Biochemist: A glutamate between histidines, in an HExxH motif, marks the site on this target, a metallopeptidase family protein from Clostridia.

The target sequence is: MDAFPSINEILEILNEIAEEIPGEFFRRLNKGIILLPDYKLHKNSKDPNKLYVMGEYSSDITGRQIRIYYGSLKKVYHDMPLEILKVKLKDVLLHEFTHHLESLAGENNLEIKDATALAKYMENDF

The starting minibinder, 64 residues long, is: MNLVFEADKNGVLTEEQKKAIEEKAAKKPSKELLKAFAKYLREQLEKSGAFSPLKINGLKYIFR

In silico complex, binder last:
């Protein structure tokens, strides 16, 4: 059994999720939502509990982009049933999309939560 | 239709892909609507445990 979906299958699932978001909220997301084949480790990742970047949101003078890492998804979720995986994919995409919405609105609630979680990881809070 | 793309290795969209996003995003949401939708999404993520490091399967995985 091939347990983890192909990159094209993941792309299809992510598009199904994105279709549920009203189009007006894609305003200024000019670099789009892209699915990259690689995995990515956070710069503060440490062994044995590696910190995989599942998705990220960027905003600079050239524009705004959401990146999702297929390799990271595979590393972290390789054993999940498909229906659970779809929930996880929705969580990853909506997490980054929330950064986009807050950026447009001038808020940083999720950014603060992310920073707190990172600090706990770096202190080995398990 | 498609809003998520498999970009080239440089992470760059084609002009056709950029145009698709621009057409989808023609309307400008109010700041109040942006805040409301962001709050709704944060609440959904909190219910799922997606951004609580203490609740993610006993190991720590952090979304960015």
């Amino acid at each position: 059994m091939d347990a983890f979906p192909s990159i094209n299958e993941i792309l299809e699932i992510l598009n199904e999720i994105a279709e549920e978001i009203p189009g007006e909220f894609f305003r200024r997301l000019n670099k789009g939502i892209i699915l990259l084949p690689d995995y990515k480790l956070h710069k503060n990742s440490k062994d044995p509990n590696k910190l995989y970047v599942m998705g990220e949101y960027s905003s600079d003078i050239t524009g705004r982009q959401i990146r999702i890492y297929y390799g990271s998804l595979k590393k972290v979720y390789h054993d999940m049933p498909l229906e659970i995986l779809k929930v996880k994919l929705k969580d990853v995409l909506l997490h980054e999309f929330t950064h986009h919405l807050e950026s447009l609105a001038g808020e940083n609630n999720l950014e603060i939560k992310d920073a707190t979680a990172l600090a706990k990881y770096m202190e080995n809070d398990f | 239709m498609n809003l998520v793309f498999e970009a080239d290795k440089n992470g760059v969209l084609t002009e056709e892909q950029k145009k698709a996003i621009e057409e989808k995003a023609a309307k400008k949401p109010s700041k109040e609507l942006l805040k409301a939708f962001a709050k709704y999404l944060r609440e959904q993520l909190e219910k799922s445990g997606a951004f609580s490091p203490l609740k993610i399967n006993g190991l720590k995985y952090i979304f960015r």

How is each mutant judged?

Structural biologist: Each is made from the running best and compared with it. All structures and outcomes here are computed, not measured.

Biochemist: What does L34E/F37W do in the binder's second helix?

Structural biologist: It is expected to make a far weaker binder. The original L34 and F37 cover a hydrophobic target patch including F25, L101 and L104, and the mutant cannot be placed reliably. Burying a charge or crowding in a larger ring could each be responsible.

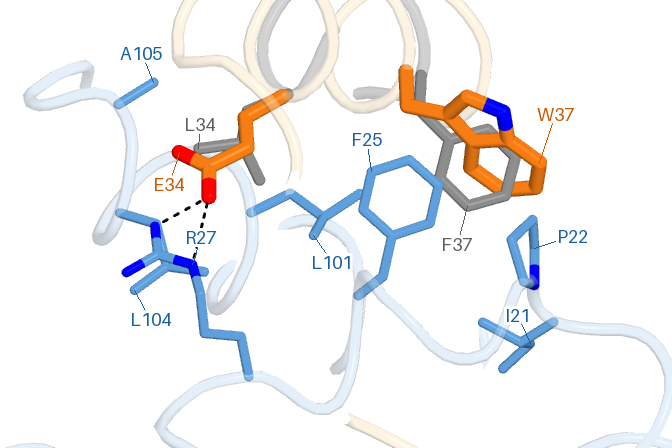
L34E/F37W near target F25, L101 and L104, with old side chains gray, new ones orange and target residues blue. Only one of the repeated predictions is pictured each time, with dashes for its possible hydrogen bonds; a bond that most other predictions lack is treated as absent in the text.

Biochemist: And F51A/K60R?

Structural biologist: Predicted binding is about the same. The binder's loop residue 51 lets go of target L110 and K113, and strand residue 60 leaves target Y121 and F126, so these contacts seem dispensable here. The start remains the running best.

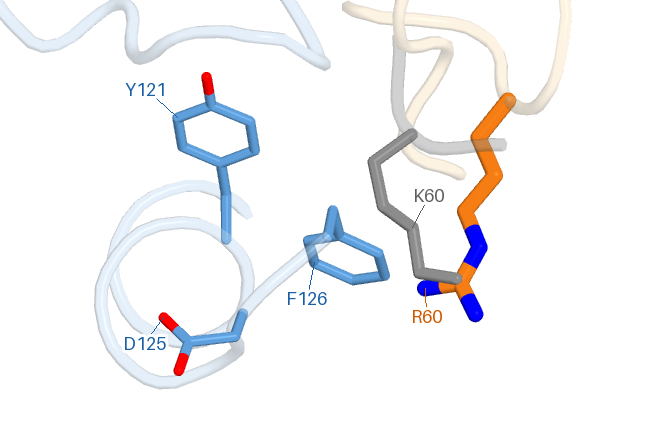
K60R beside target Y121, D125 and F126.

Biochemist: What about V4Y/L41F?

Structural biologist: A far weaker binder is expected. V4, in the binder's opening loop, nestles among target L11, L14 and I33, while binder L41 meets target L94. No dependable pose emerges with the aromatic replacements, perhaps because one or both are too bulky.

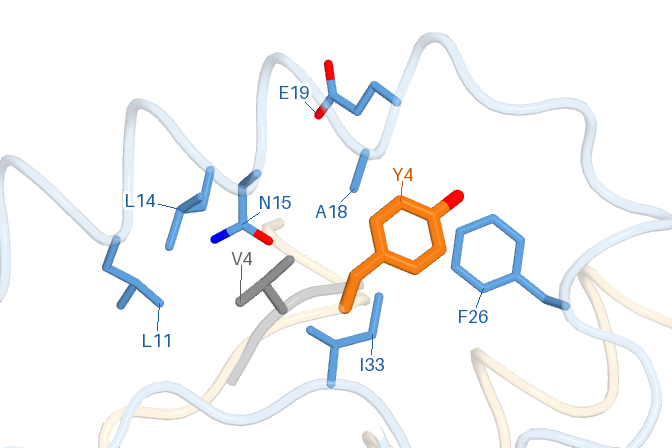
V4Y among target L11, L14, N15 and I33.

Biochemist: How does R42M/F63I fare?

Structural biologist: Expected binding hardly changes. In the second helix, methionine gives up arginine's salt bridge to target E102 but adds contact with target L110 and K113, possibly compensating. Near the binder's end, isoleucine loses the ring's contacts with target M54, V92 and H95.

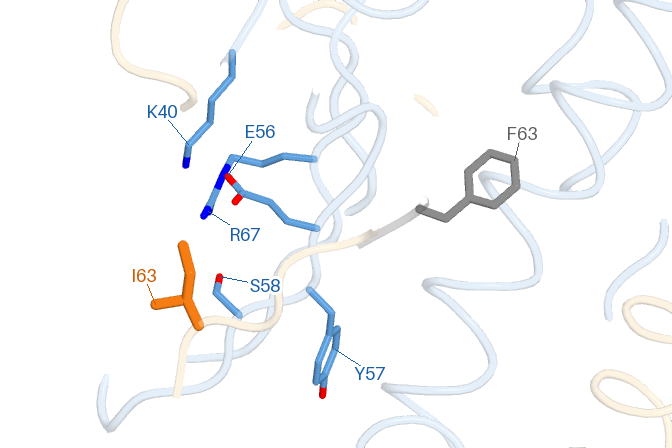
F63I near target E56, Y57 and R67, with the old binder laid onto the new pose.

Biochemist: And K31P alone?

Structural biologist: It is predicted to bind about as well. This second-helix position loses its contact with target A105, while binder L34 and L41 pick up target L101. The lysine appears unnecessary, but the proline is not kept.

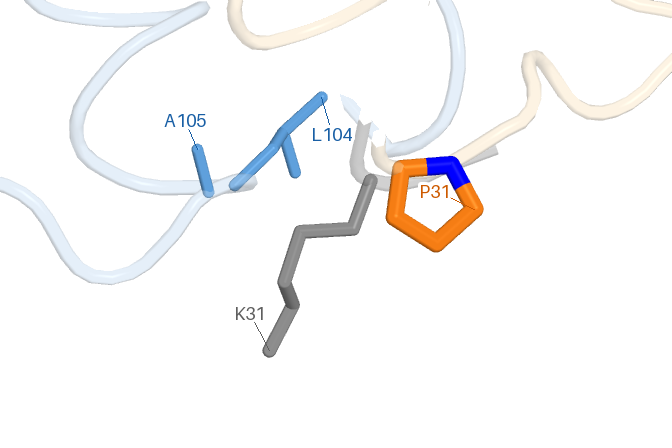
K31P beside target L104 and A105.

Biochemist: What happens with E6R?

Structural biologist: This mutant is expected to be a stronger binder and becomes the running best. Glutamate in the opening loop touches only target I7. Arginine keeps that contact, reaches target L11 and hydrogen-bonds to target N8. Its long aliphatic stem and polar tip probably suit this mixed helical surface.

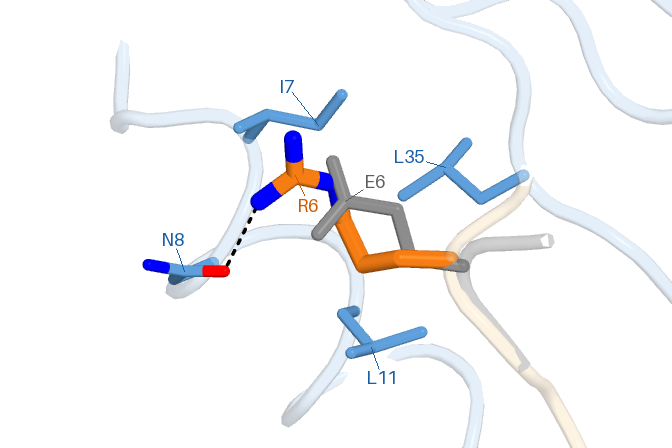
E6R beside target I7, N8 and L11.

Biochemist: What about V4W/K27D/L34F?

Structural biologist: The prediction is a far weaker binder, with no trustworthy placement. The binder's K27 only grazes the target from a loop, whereas V4 and L34 occupy hydrophobic sites. Overfilling those is plausible, although no substitution is isolated.

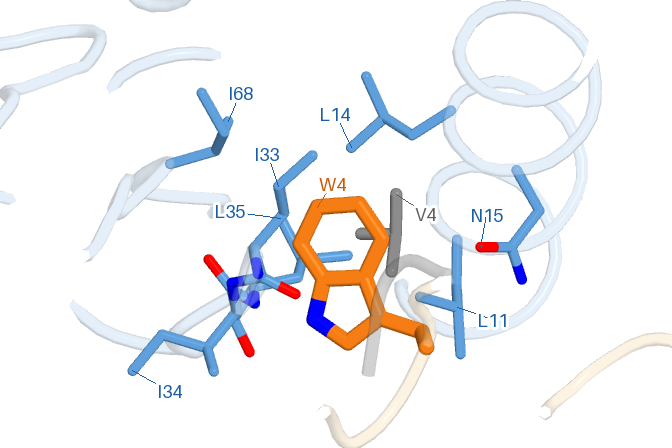
V4W among target L11, L14, I33 and L35.

Biochemist: And I62M, in the binder's tail?

Structural biologist: No real change in binding is predicted. Isoleucine touches target H42 and L51 and pairs its backbone with target Y52, while methionine holds no lasting contact. The contacts don't explain why that loss is tolerated.

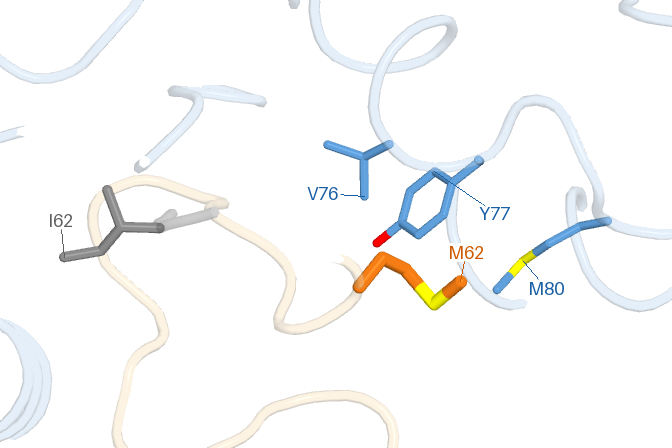
I62M near target V76, Y77 and M80, with the old binder laid onto the new pose.

Biochemist: How does L3R/K35E compare?

Structural biologist: It is expected to be a weaker binder. Arginine preserves the opening loop's contacts with target N15, A18 and F26 and bonds to the backbone of target I21, but binder K24 loses its own bond there. In the second helix, E35 puts a negative charge beside target E107. Competition, repulsion or both may be the cost.

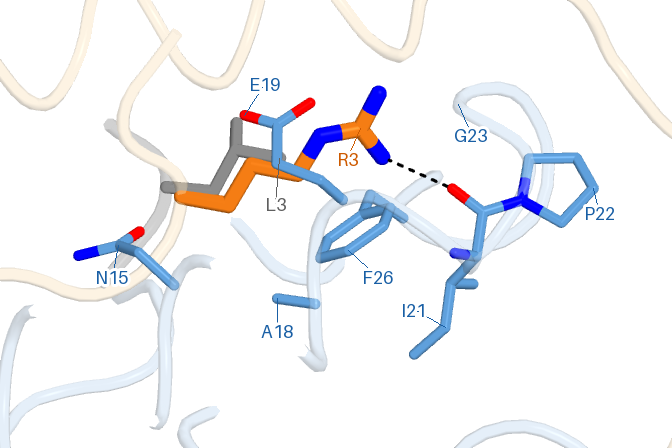
L3R near target N15, A18, I21 and F26.

Biochemist: What does A7K/K24R/Y61K do?

Structural biologist: A stronger binder is expected, so all three carry forward. In the first helix, R24 keeps lysine's salt bridge to target E19 and adds a hydrogen bond to that residue's backbone, as arginine's branched tip allows. Binder K7 retains alanine's backbone pairing with target L35, while K61 loses tyrosine's contacts with target Y52, M54, V76 and Y77. The arginine may outweigh that loss, but the credit belongs to the set.

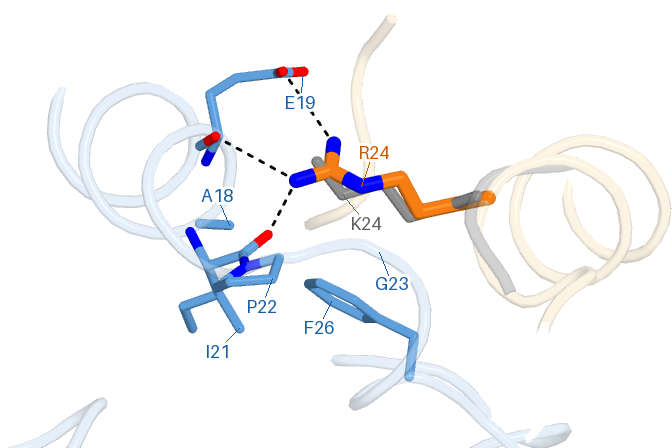
K24R beside target E19, I21, G23 and F26.

Biochemist: And I56Y/K61Y, in the binder's strands?

Structural biologist: This is expected to be a stronger binder and is the new running best. Where isoleucine touches target Y121, Y56 lies against target V76, Y77 and M80 and hydrogen-bonds to target D79. The restored Y61 regains its contacts, including a hydrogen bond to target Y77. Rings with hydroxyl tips seem to suit this partly polar patch, though their shares cannot be separated.

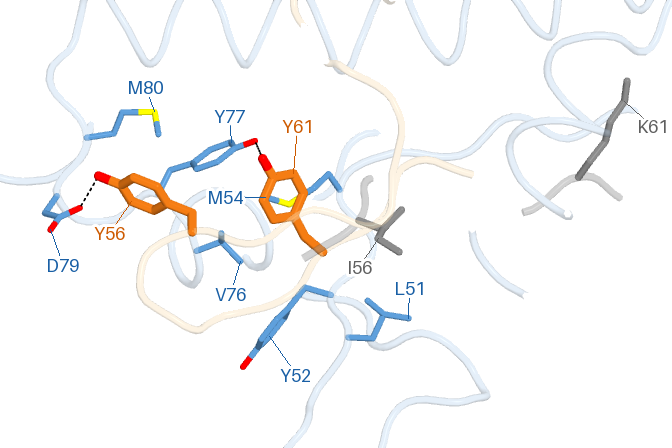
I56Y/K61Y near target Y52, V76, Y77 and D79, with the old binder laid onto the new pose.

Biochemist: What about L13Y/A25E?

Structural biologist: That pair of loop substitutions gives a weaker predicted binder. Leucine rests against target K31, which tyrosine merely brushes. Glutamate gains a hydrogen bond to the backbone of target R28 but loses alanine's contact with target F26. Looser packing may outweigh the new bond.

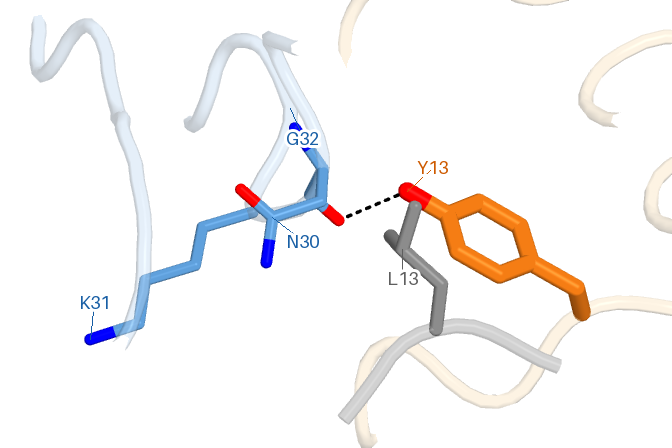
L13Y near target N30, K31 and G32, with the old binder laid onto the new pose.

Biochemist: And Y40F?

Structural biologist: Expected binding stays level. Neither ring at this second-helix position makes lasting contact with the target, so the hydroxyl probably matters little.

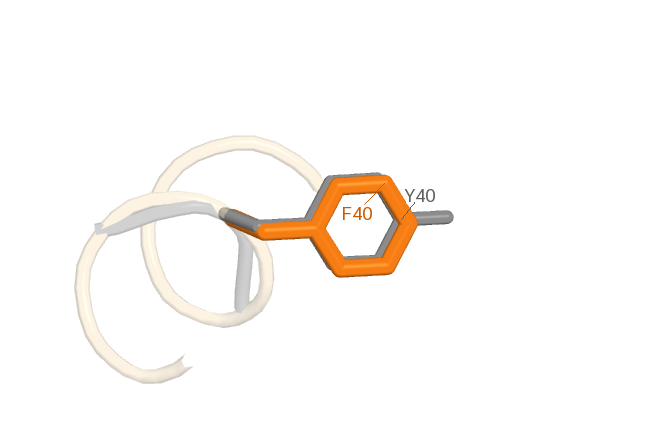
Y40F, with no target residue close enough to draw.

Biochemist: How does Y61L fare?

Structural biologist: It is expected to be a weaker binder. Leucine touches target N49 instead of tyrosine's patch and cannot hydrogen-bond to target Y77. Binder Y56 also loses target V76 and Y77, suggesting that the tyrosines support each other. The earlier Y61K comes with other substitutions and without Y56, which may hide its cost.

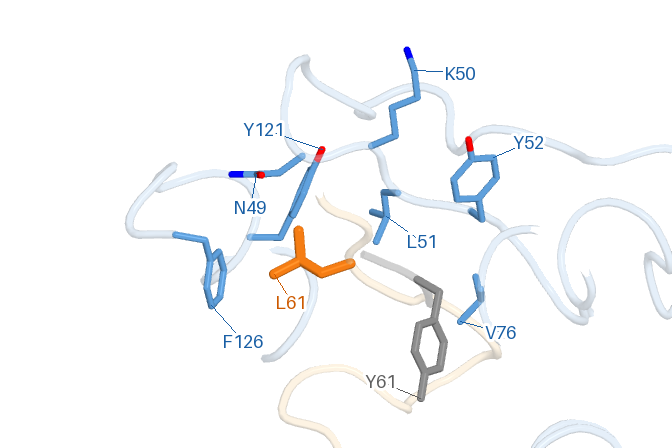
Y61L near target N49, Y52 and V76.

Biochemist: What happens with N10P?

Structural biologist: The mutant is predicted to bind much as before. This loop position trades contact with target I34 and a hydrogen bond to target Q65 for contact with target L36 and R67. The backbone of binder G11 takes over the bond, perhaps evening the exchange.

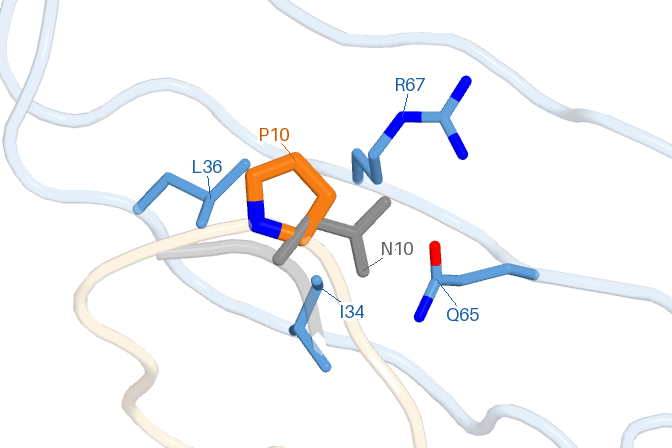
N10P among target I34, L36, Q65 and R67.

Biochemist: And D8L/L34M/I62E?

Structural biologist: A far weaker binder is expected. Binder L8 gains target I34, and M34 keeps most of leucine's contacts. E62, however, abandons the tail's backbone pairing with target Y52 and M54 and moves to target V92 and H95. Since methionine is tolerated at binder position 62, charge may be the trouble, but binder K7 also loses its backbone pairing, so the cause is uncertain.

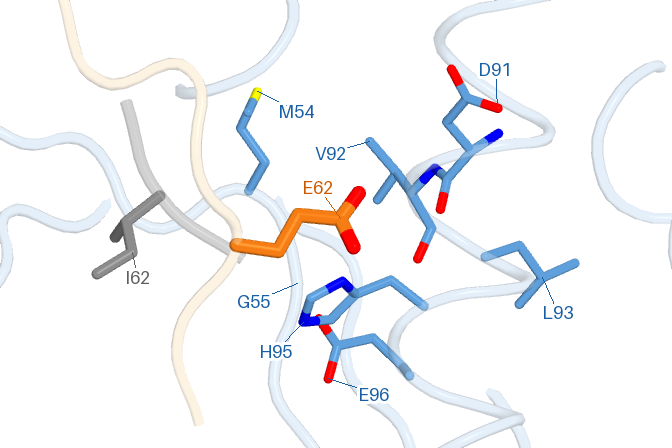
I62E near target M54, V92, H95 and E96.

Biochemist: What about K31P/L59I?

Structural biologist: Predicted binding is essentially unchanged. Proline again gives up target A105, while isoleucine in the second strand keeps target V76 and adds target Y52, a conservative hydrophobic swap. Neither is carried forward.

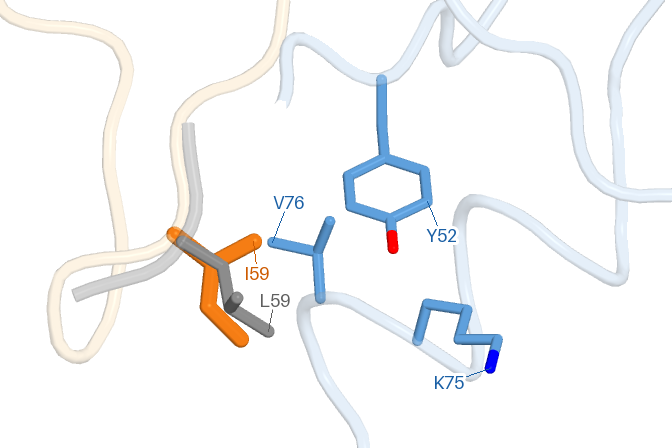
L59I beside target Y52, K75 and V76.

Biochemist: And V4I/L45A/N57D?

Structural biologist: This mutant is expected to be a far weaker binder, and its pose shifts. Isoleucine keeps valine's contacts and adds target A18 and L93. Alanine loses leucine's hold on target D91, L94 and H95 from the second helix, and loop residue D57 loses asparagine's hydrogen bond to target D79. A packing gap and repulsion between acids are both plausible causes.

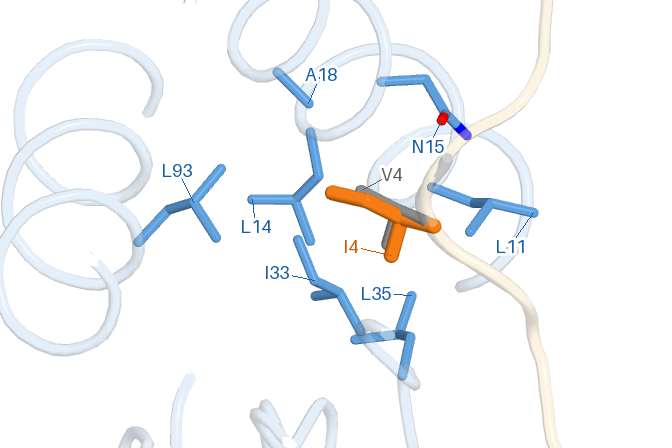
V4I among target L11, L14, A18, I33 and L93.

Biochemist: Which design comes out best overall?

Structural biologist: The one carrying E6R/A7K/K24R/I56Y, with Y61 restored. It is expected to be a far stronger binder than the start, and its interface is modelled with confidence.

Its sequence is: MNLVFRKDKNGVLTEEQKKAIEERAAKKPSKELLKAFAKYLREQLEKSGAFSPLKYNGLKYIFR

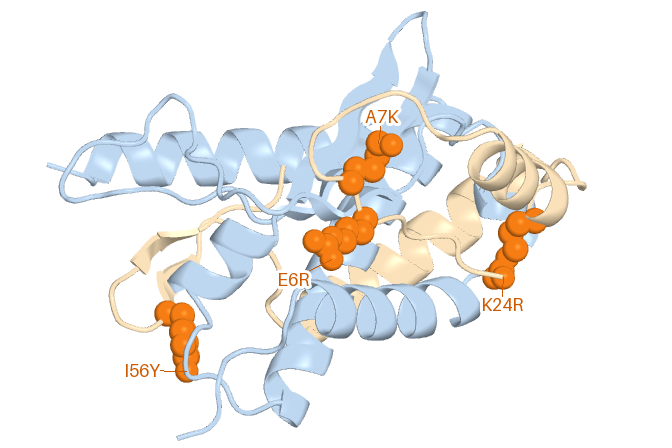
The final complex, with the target pale blue, the binder pale orange and side chains that differ from the start as orange spheres.

Biochemist: So what does this target want from a binder?

Structural biologist: The predictions favor backbone pairing at both ends of the binder, with target I33 and L35 at one end and target Y52, M54 and G55 at the other. Between them, hydrophobic binder residues L34, F37, L41 and L45 cover target F25 and the helix bearing L94 and L101. Binder position 4 appears to suit a compact aliphatic side chain.

Single substitutions support arginine at binder position 6 and tyrosine at 61, both combining packing with a hydrogen bond. Arginine at 24 and tyrosine at 56 follow the same pattern, though their support comes from combinations.

The predictions disfavor leucine at 61. On the less certain evidence of combined substitutions, they also argue against large rings at 4, trimming L45, and acidic side chains at 34 or 62 or facing target D79 or E107.